Side-chain replacements in a nanobody against a bacterial DUF2750 protein

The target was a bacterial DUF2750 domain-containing protein: MSQSGSQAAAFFREVRQSRVVWLVRDNDGMPTHLSADDTRSLPFWSTSARAQRAAKIWGHGLRVESMPLETWRDRELPDYARDGLKIGINWSGSRLVGWDFTPLEVLNRLAAAD

The starting nanobody, numbered sequentially along its chain: EVQLLESGGGEVQPGGSLRLSCAASGFTVGSSMMSWYRQAPGKQREWVSTIYPSGVTPYAESVKGRFTISRDNAKNTLYLQMSSLRAEDTAVYYCAKEYFIKPGSGSGGKGYAYWGQGTLVTVKP

All structures and outcomes here were computed from predicted interfaces, not measured.

The first mutant was p.Ser54Asn/p.Gly109Tyr. In the binder's CDR2, Ser54 hydrogen-bonded to the backbone of target Ile57 and Trp58, while Gly109 in CDR3 grazed target Arg40 and Leu85. The mutant ranked far below the start, which remained the template. No reliable complex emerged, so neither larger side chain could be singled out.

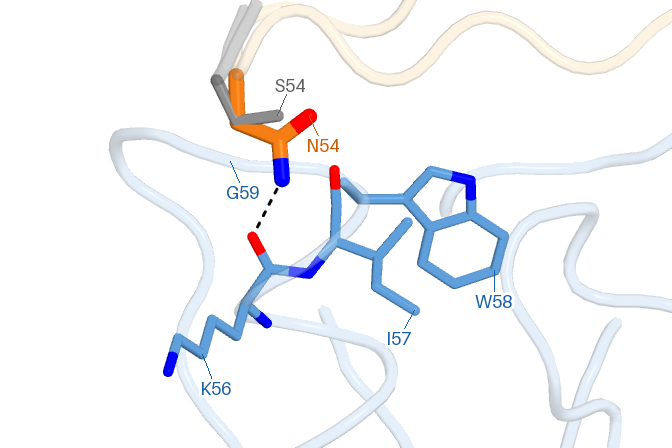
Binder p.Ser54Asn near target Ile57 and Trp58, with the old side chain gray, the new orange and target residues blue. Only one of the repeated predictions is pictured each time, with dashes for its possible hydrogen bonds; the text goes by what most predictions agree on, which may be fewer bonds.

In p.Ile101Arg, the original CDR3 isoleucine lay against target Thr32, Arg40 and Leu42 and paired its backbone with Met30. This mutant was predicted to bind more tightly and became the template. Arginine kept the backbone bond, touched target Leu42 and Tyr80, and formed salt bridges with Asp79 and Asp83. A long, positive side chain apparently suited a hydrophobic patch with acids beyond it.

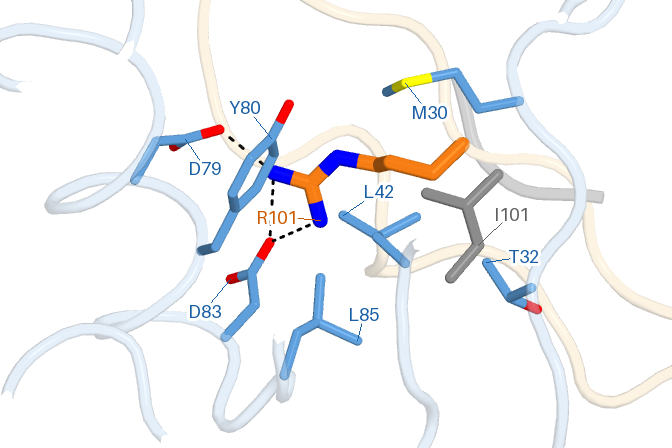
Binder p.Ile101Arg with target Leu42, Asp79, Tyr80 and Asp83.

Next came p.Tyr52Phe/p.Gly104Ser. Binder Tyr52, in CDR2, rested on target Ile57, Trp58 and Leu96 and hydrogen-bonded to the Arg95 backbone; the backbone of CDR3 Gly104 bonded to target Glu76. The pair underperformed badly in silico and could not be placed with confidence. Losing the tyrosine hydroxyl was a plausible cause, though the serine may have contributed.

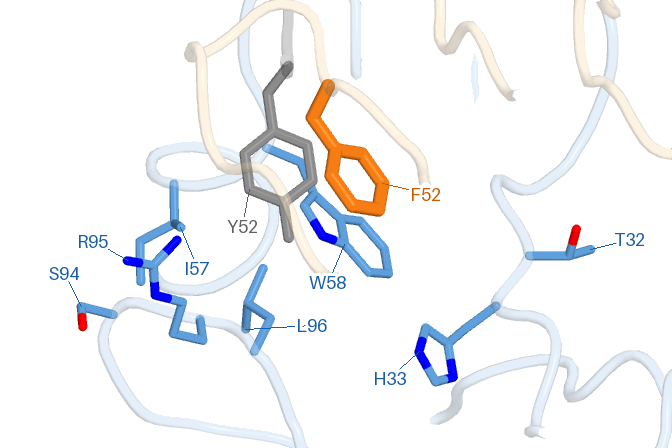
Binder p.Tyr52Phe with target Ile57, Trp58, Arg95 and Leu96.

The replacement p.Met33Glu changed a CDR1 methionine nestled against target Pro31 and Trp58. It ranked lower than the template. Glutamate hydrogen-bonded to target His33 and Trp58, but this probably did not repay the lost hydrophobic packing and the cost of shielding a charge from water.

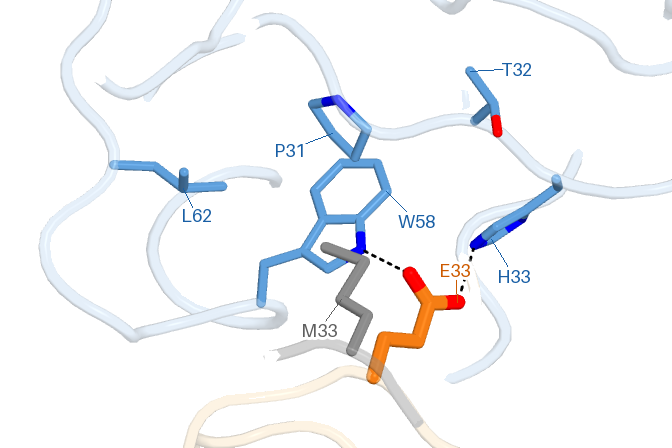
Binder p.Met33Glu with target Pro31, His33 and Trp58.

Neighbouring CDR3 residues changed in p.Tyr99Ala/p.Phe100Tyr. Binder Tyr99 touched target Thr32 and Arg40, bonding to Thr32 through its backbone, and Phe100 covered the target loop at Asp26 and Asp28 through Pro31. The mutant outperformed the template in silico, and both replacements were kept. Alanine preserved the backbone bonding and tyrosine covered the same loop, while binder Arg45 regained a salt bridge with target Asp38. The local contacts offered no clear explanation.

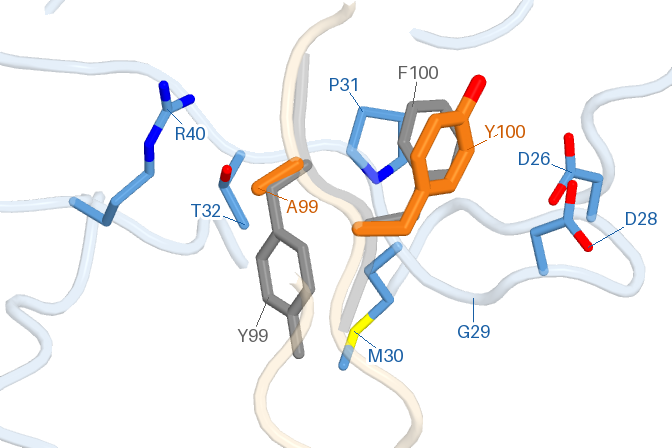
Binder p.Tyr99Ala/p.Phe100Tyr with target Asp26, Pro31, Thr32 and Arg40.

The mutant p.Tyr100Gly/p.Arg101Val replaced that loop-covering ring and the arginine bridging to target Asp79 and Asp83. Predicted binding was much weaker. Glycine scarcely reached the loop, and valine touched target Thr32 and Leu42 without any salt bridge. Either loss could have mattered.

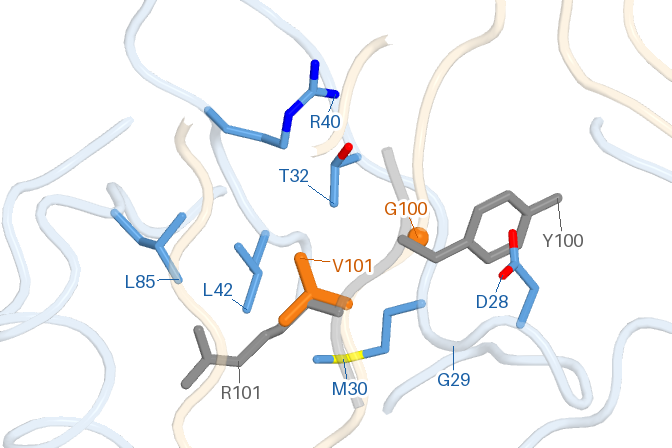
Binder p.Tyr100Gly/p.Arg101Val with target Asp28, Met30, Thr32 and Leu42.

With p.Met33Gln/p.Pro58Gly, the changes fell on the methionine against target Pro31 and Trp58 and a CDR2 proline against target Arg95. This mutant ranked far lower. Its placement was too uncertain to interpret, although both replacements removed nonpolar surface and glycine may have loosened the backbone.

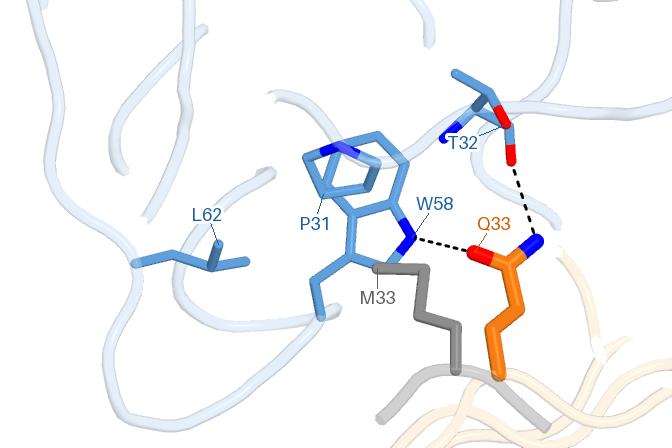
Binder p.Met33Gln with target Pro31 and Trp58.

Then came p.Tyr100Lys/p.Gly104Arg, at the tyrosine on the target's Asp26 loop and the glycine bonded to target Glu76. It ranked higher and became the template. Lys100 stayed along the loop and formed a salt bridge with target Asp26. Arg104 kept the backbone bond and touched target Asp79, though close to the like-charged Arg82. Matching the loop's negative charge seemed a likely benefit, but the pair did not isolate it.

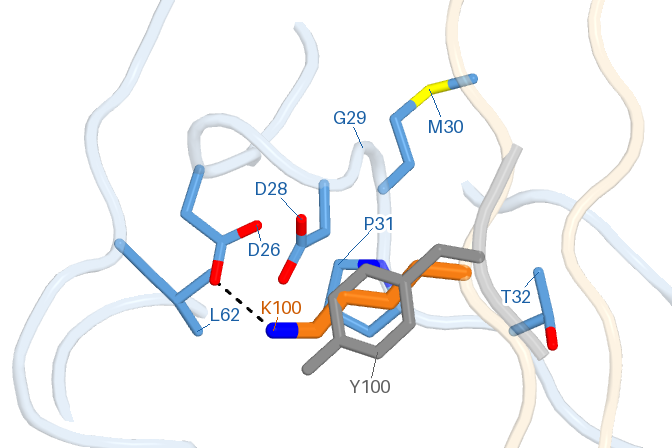
Binder p.Tyr100Lys with target Asp26, Asp28, Gly29 and Met30.

On its own, p.Lys100Phe exchanged the lysine paired with target Asp26 for the starting residue. The mutant was predicted to bind far more weakly. The ring reached target Pro31 and Leu62 but made no contact with Asp26, suggesting that charge pairing was worth more here than aromatic packing.

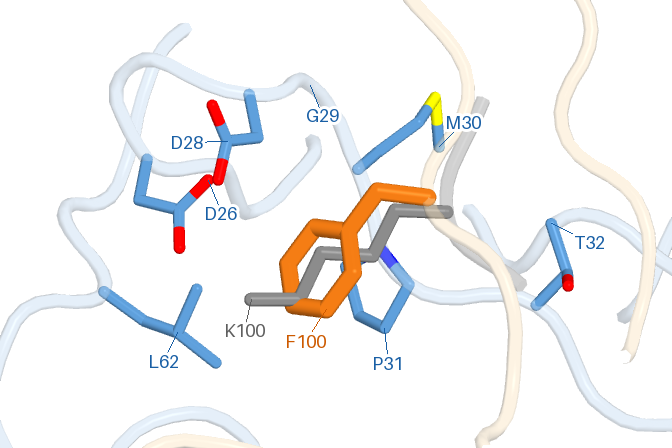
Binder p.Lys100Phe with target Asp26, Pro31 and Leu62.

Before p.Arg104Lys/p.Ser105Thr, binder Arg104 contacted target Glu76 and Asp79, and Ser105 hydrogen-bonded to target Arg75. The ranking hardly moved, and the template stayed. Lysine kept those contacts without approaching target Arg82, while threonine traded the hydrogen bond for packing. These conservative changes were perhaps neutral, or cancelled out.

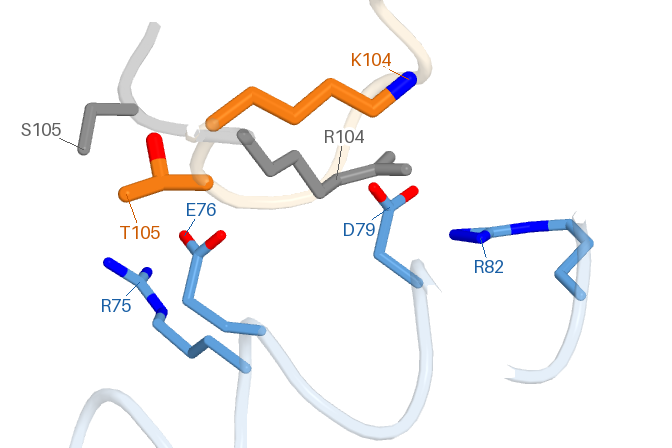
Binder p.Arg104Lys/p.Ser105Thr with target Arg75, Glu76, Asp79 and Arg82.

The pair p.Tyr52Gln/p.Glu98Tyr altered the tyrosine seated on target Ile57, Trp58 and Leu96 and a CDR3 glutamate salt-bridged to target Arg40. It underperformed severely in silico, yielding no trustworthy binding arrangement. Glutamine lacks the ring and tyrosine the negative charge, so either could have removed an anchor.

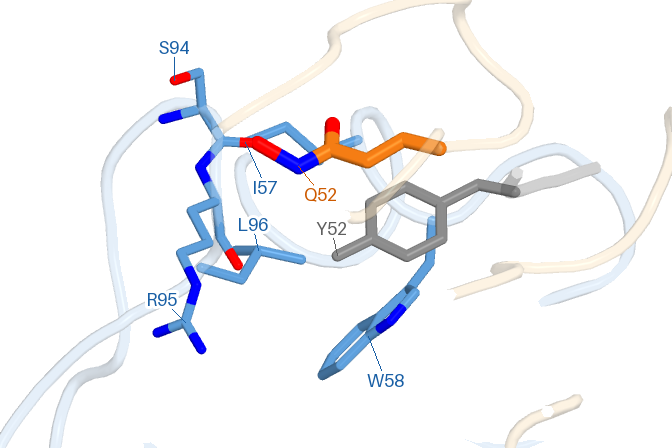
Binder p.Tyr52Gln with target Ile57, Trp58 and Leu96.

Two binder arginines changed in p.Arg101Lys/p.Arg104Tyr, the first bridging to target Asp79 and Asp83, the second lying on Asp79 near Arg82. Tighter binding was predicted, and both replacements were carried forward. Lys101 retained the Asp83 bridge and lay against target Met30, Leu42 and Tyr80. Tyr104 reached target Met67 and kept the Glu76 bond. Nearby, binder Pro103 gained contact with target Leu23 and Arg25, and the binder's Gly108 backbone bonded to Asp83. Less repulsion and a better-seated CDR3 may both have helped.

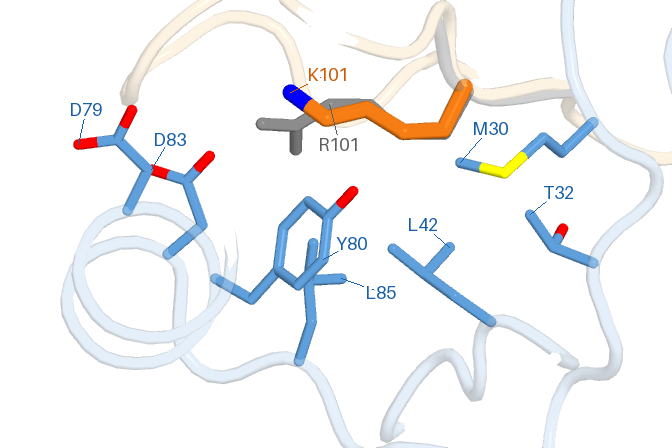
Binder p.Arg101Lys with target Met30, Leu42, Tyr80 and Asp83.

The mutant p.Lys100Trp/p.Lys101Val replaced the lysines paired with target Asp26 and Asp83. It ranked far lower. Tryptophan spread over the target loop and Leu62, and valine touched target Thr32 and Leu42, but the salt bridges were gone. Hydrophobic contact again seemed a poor substitute for charge.

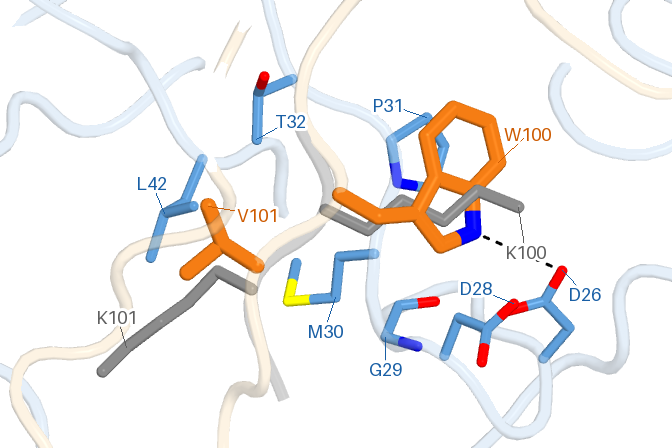
Binder p.Lys100Trp/p.Lys101Val with target Asp26, Met30, Thr32 and Leu42.

In p.Pro53His/p.Lys102His, the original CDR2 proline leaned on target His60 and the CDR3 lysine on target Asp28. Much weaker binding was predicted. His53 made a backbone bond to target Trp58 in place of the His60 contact, and His102 bonded to the target's Asp28 backbone. These bonds did not explain the drop; losing proline's rigidity or lysine's charge might have.

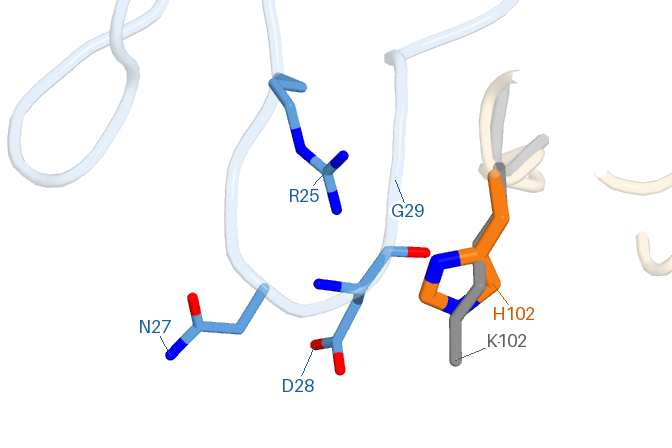
Binder p.Lys102His with target Asp28 and Gly29.

The combination p.Met33Glu/p.Tyr104Gly involved the methionine on target Pro31 and Trp58 and the tyrosine on target Met67. It ranked about level with the template and was not adopted. Glutamate again bonded to target His33 and Trp58, glycine kept the bond to target Glu76, and binder Lys101 gained a bridge to target Asp79. Since p.Met33Glu alone had underperformed, its cost apparently depended on context or was offset here.

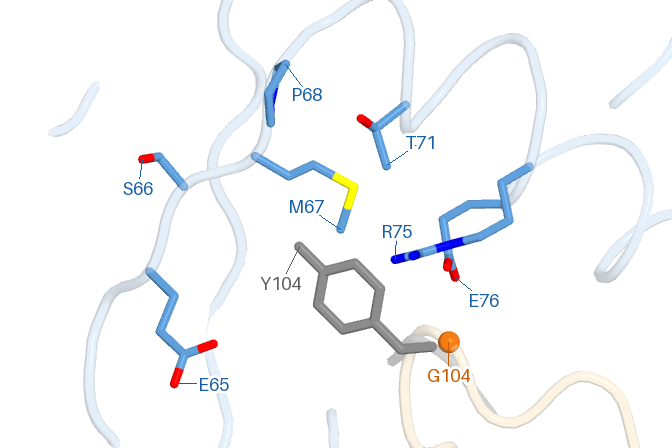
Binder p.Tyr104Gly with target Met67 and Glu76.

For p.Pro58Trp/p.Lys102Asp, the existing contacts were proline on target Arg95 and lysine on target Asp28. The mutant fell far down the ranking. Tryptophan touched target Ser94 instead, aspartate only brushed Arg25 and Gly29, and CDR3 lost bonds to target Glu76 and Asp83. An acid beside the acidic loop may have displaced CDR3, though the bulky tryptophan could have shared the blame.

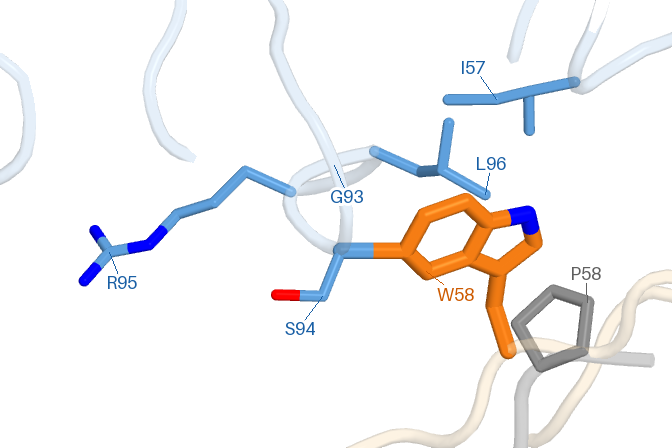
Binder p.Pro58Trp with target Ser94 and Arg95.

The replacement p.Ala99Tyr restored the starting residue where alanine touched target Arg40 and bonded through its backbone to Thr32. It underperformed in silico. Tyrosine made the same contacts, leaving the reason unclear, but alanine was preferred in this template.

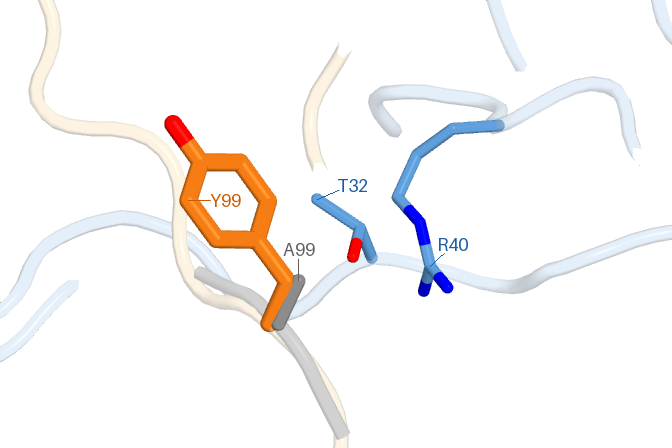
Binder p.Ala99Tyr with target Thr32 and Arg40.

The best design carried p.Tyr99Ala/p.Phe100Lys/p.Ile101Lys/p.Gly104Tyr and was predicted to bind far more tightly than the start, through a confidently modelled interface: EVQLLESGGGEVQPGGSLRLSCAASGFTVGSSMMSWYRQAPGKQREWVSTIYPSGVTPYAESVKGRFTISRDNAKNTLYLQMSSLRAEDTAVYYCAKEAKKKPYSGSGGKGYAYWGQGTLVTVKP

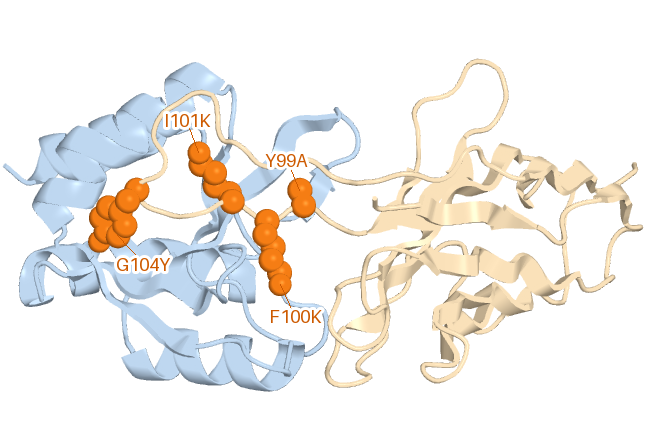
The whole final complex, with the target pale blue, the binder pale orange and side chains differing from the start as orange spheres.

Overall, the predictions favored a CDR3 that paired its backbone with target Met30 and Thr32 and offered long, positive side chains to the surrounding acids: lysine at binder position 100 for target Asp26, and lysine or arginine at 101 for Asp83. Alanine beat tyrosine at binder position 99. Position 104 held target Glu76 through its backbone and accepted varied side chains, with tyrosine in the best design.

The predictions also favored keeping binder Met33 and Tyr52 against the hydrophobic surface around target Trp58, along with binder Pro53, Ser54, Pro58, Lys102 and the Glu98 that paired with target Arg40. Of these, only Met33 was changed alone, so the evidence for the others was indirect. The changes to avoid were those that replaced the charges at binder positions 100 and 101 with hydrophobic groups and, less certainly, those that put an acid at 102 or disturbed the CDR2 contacts.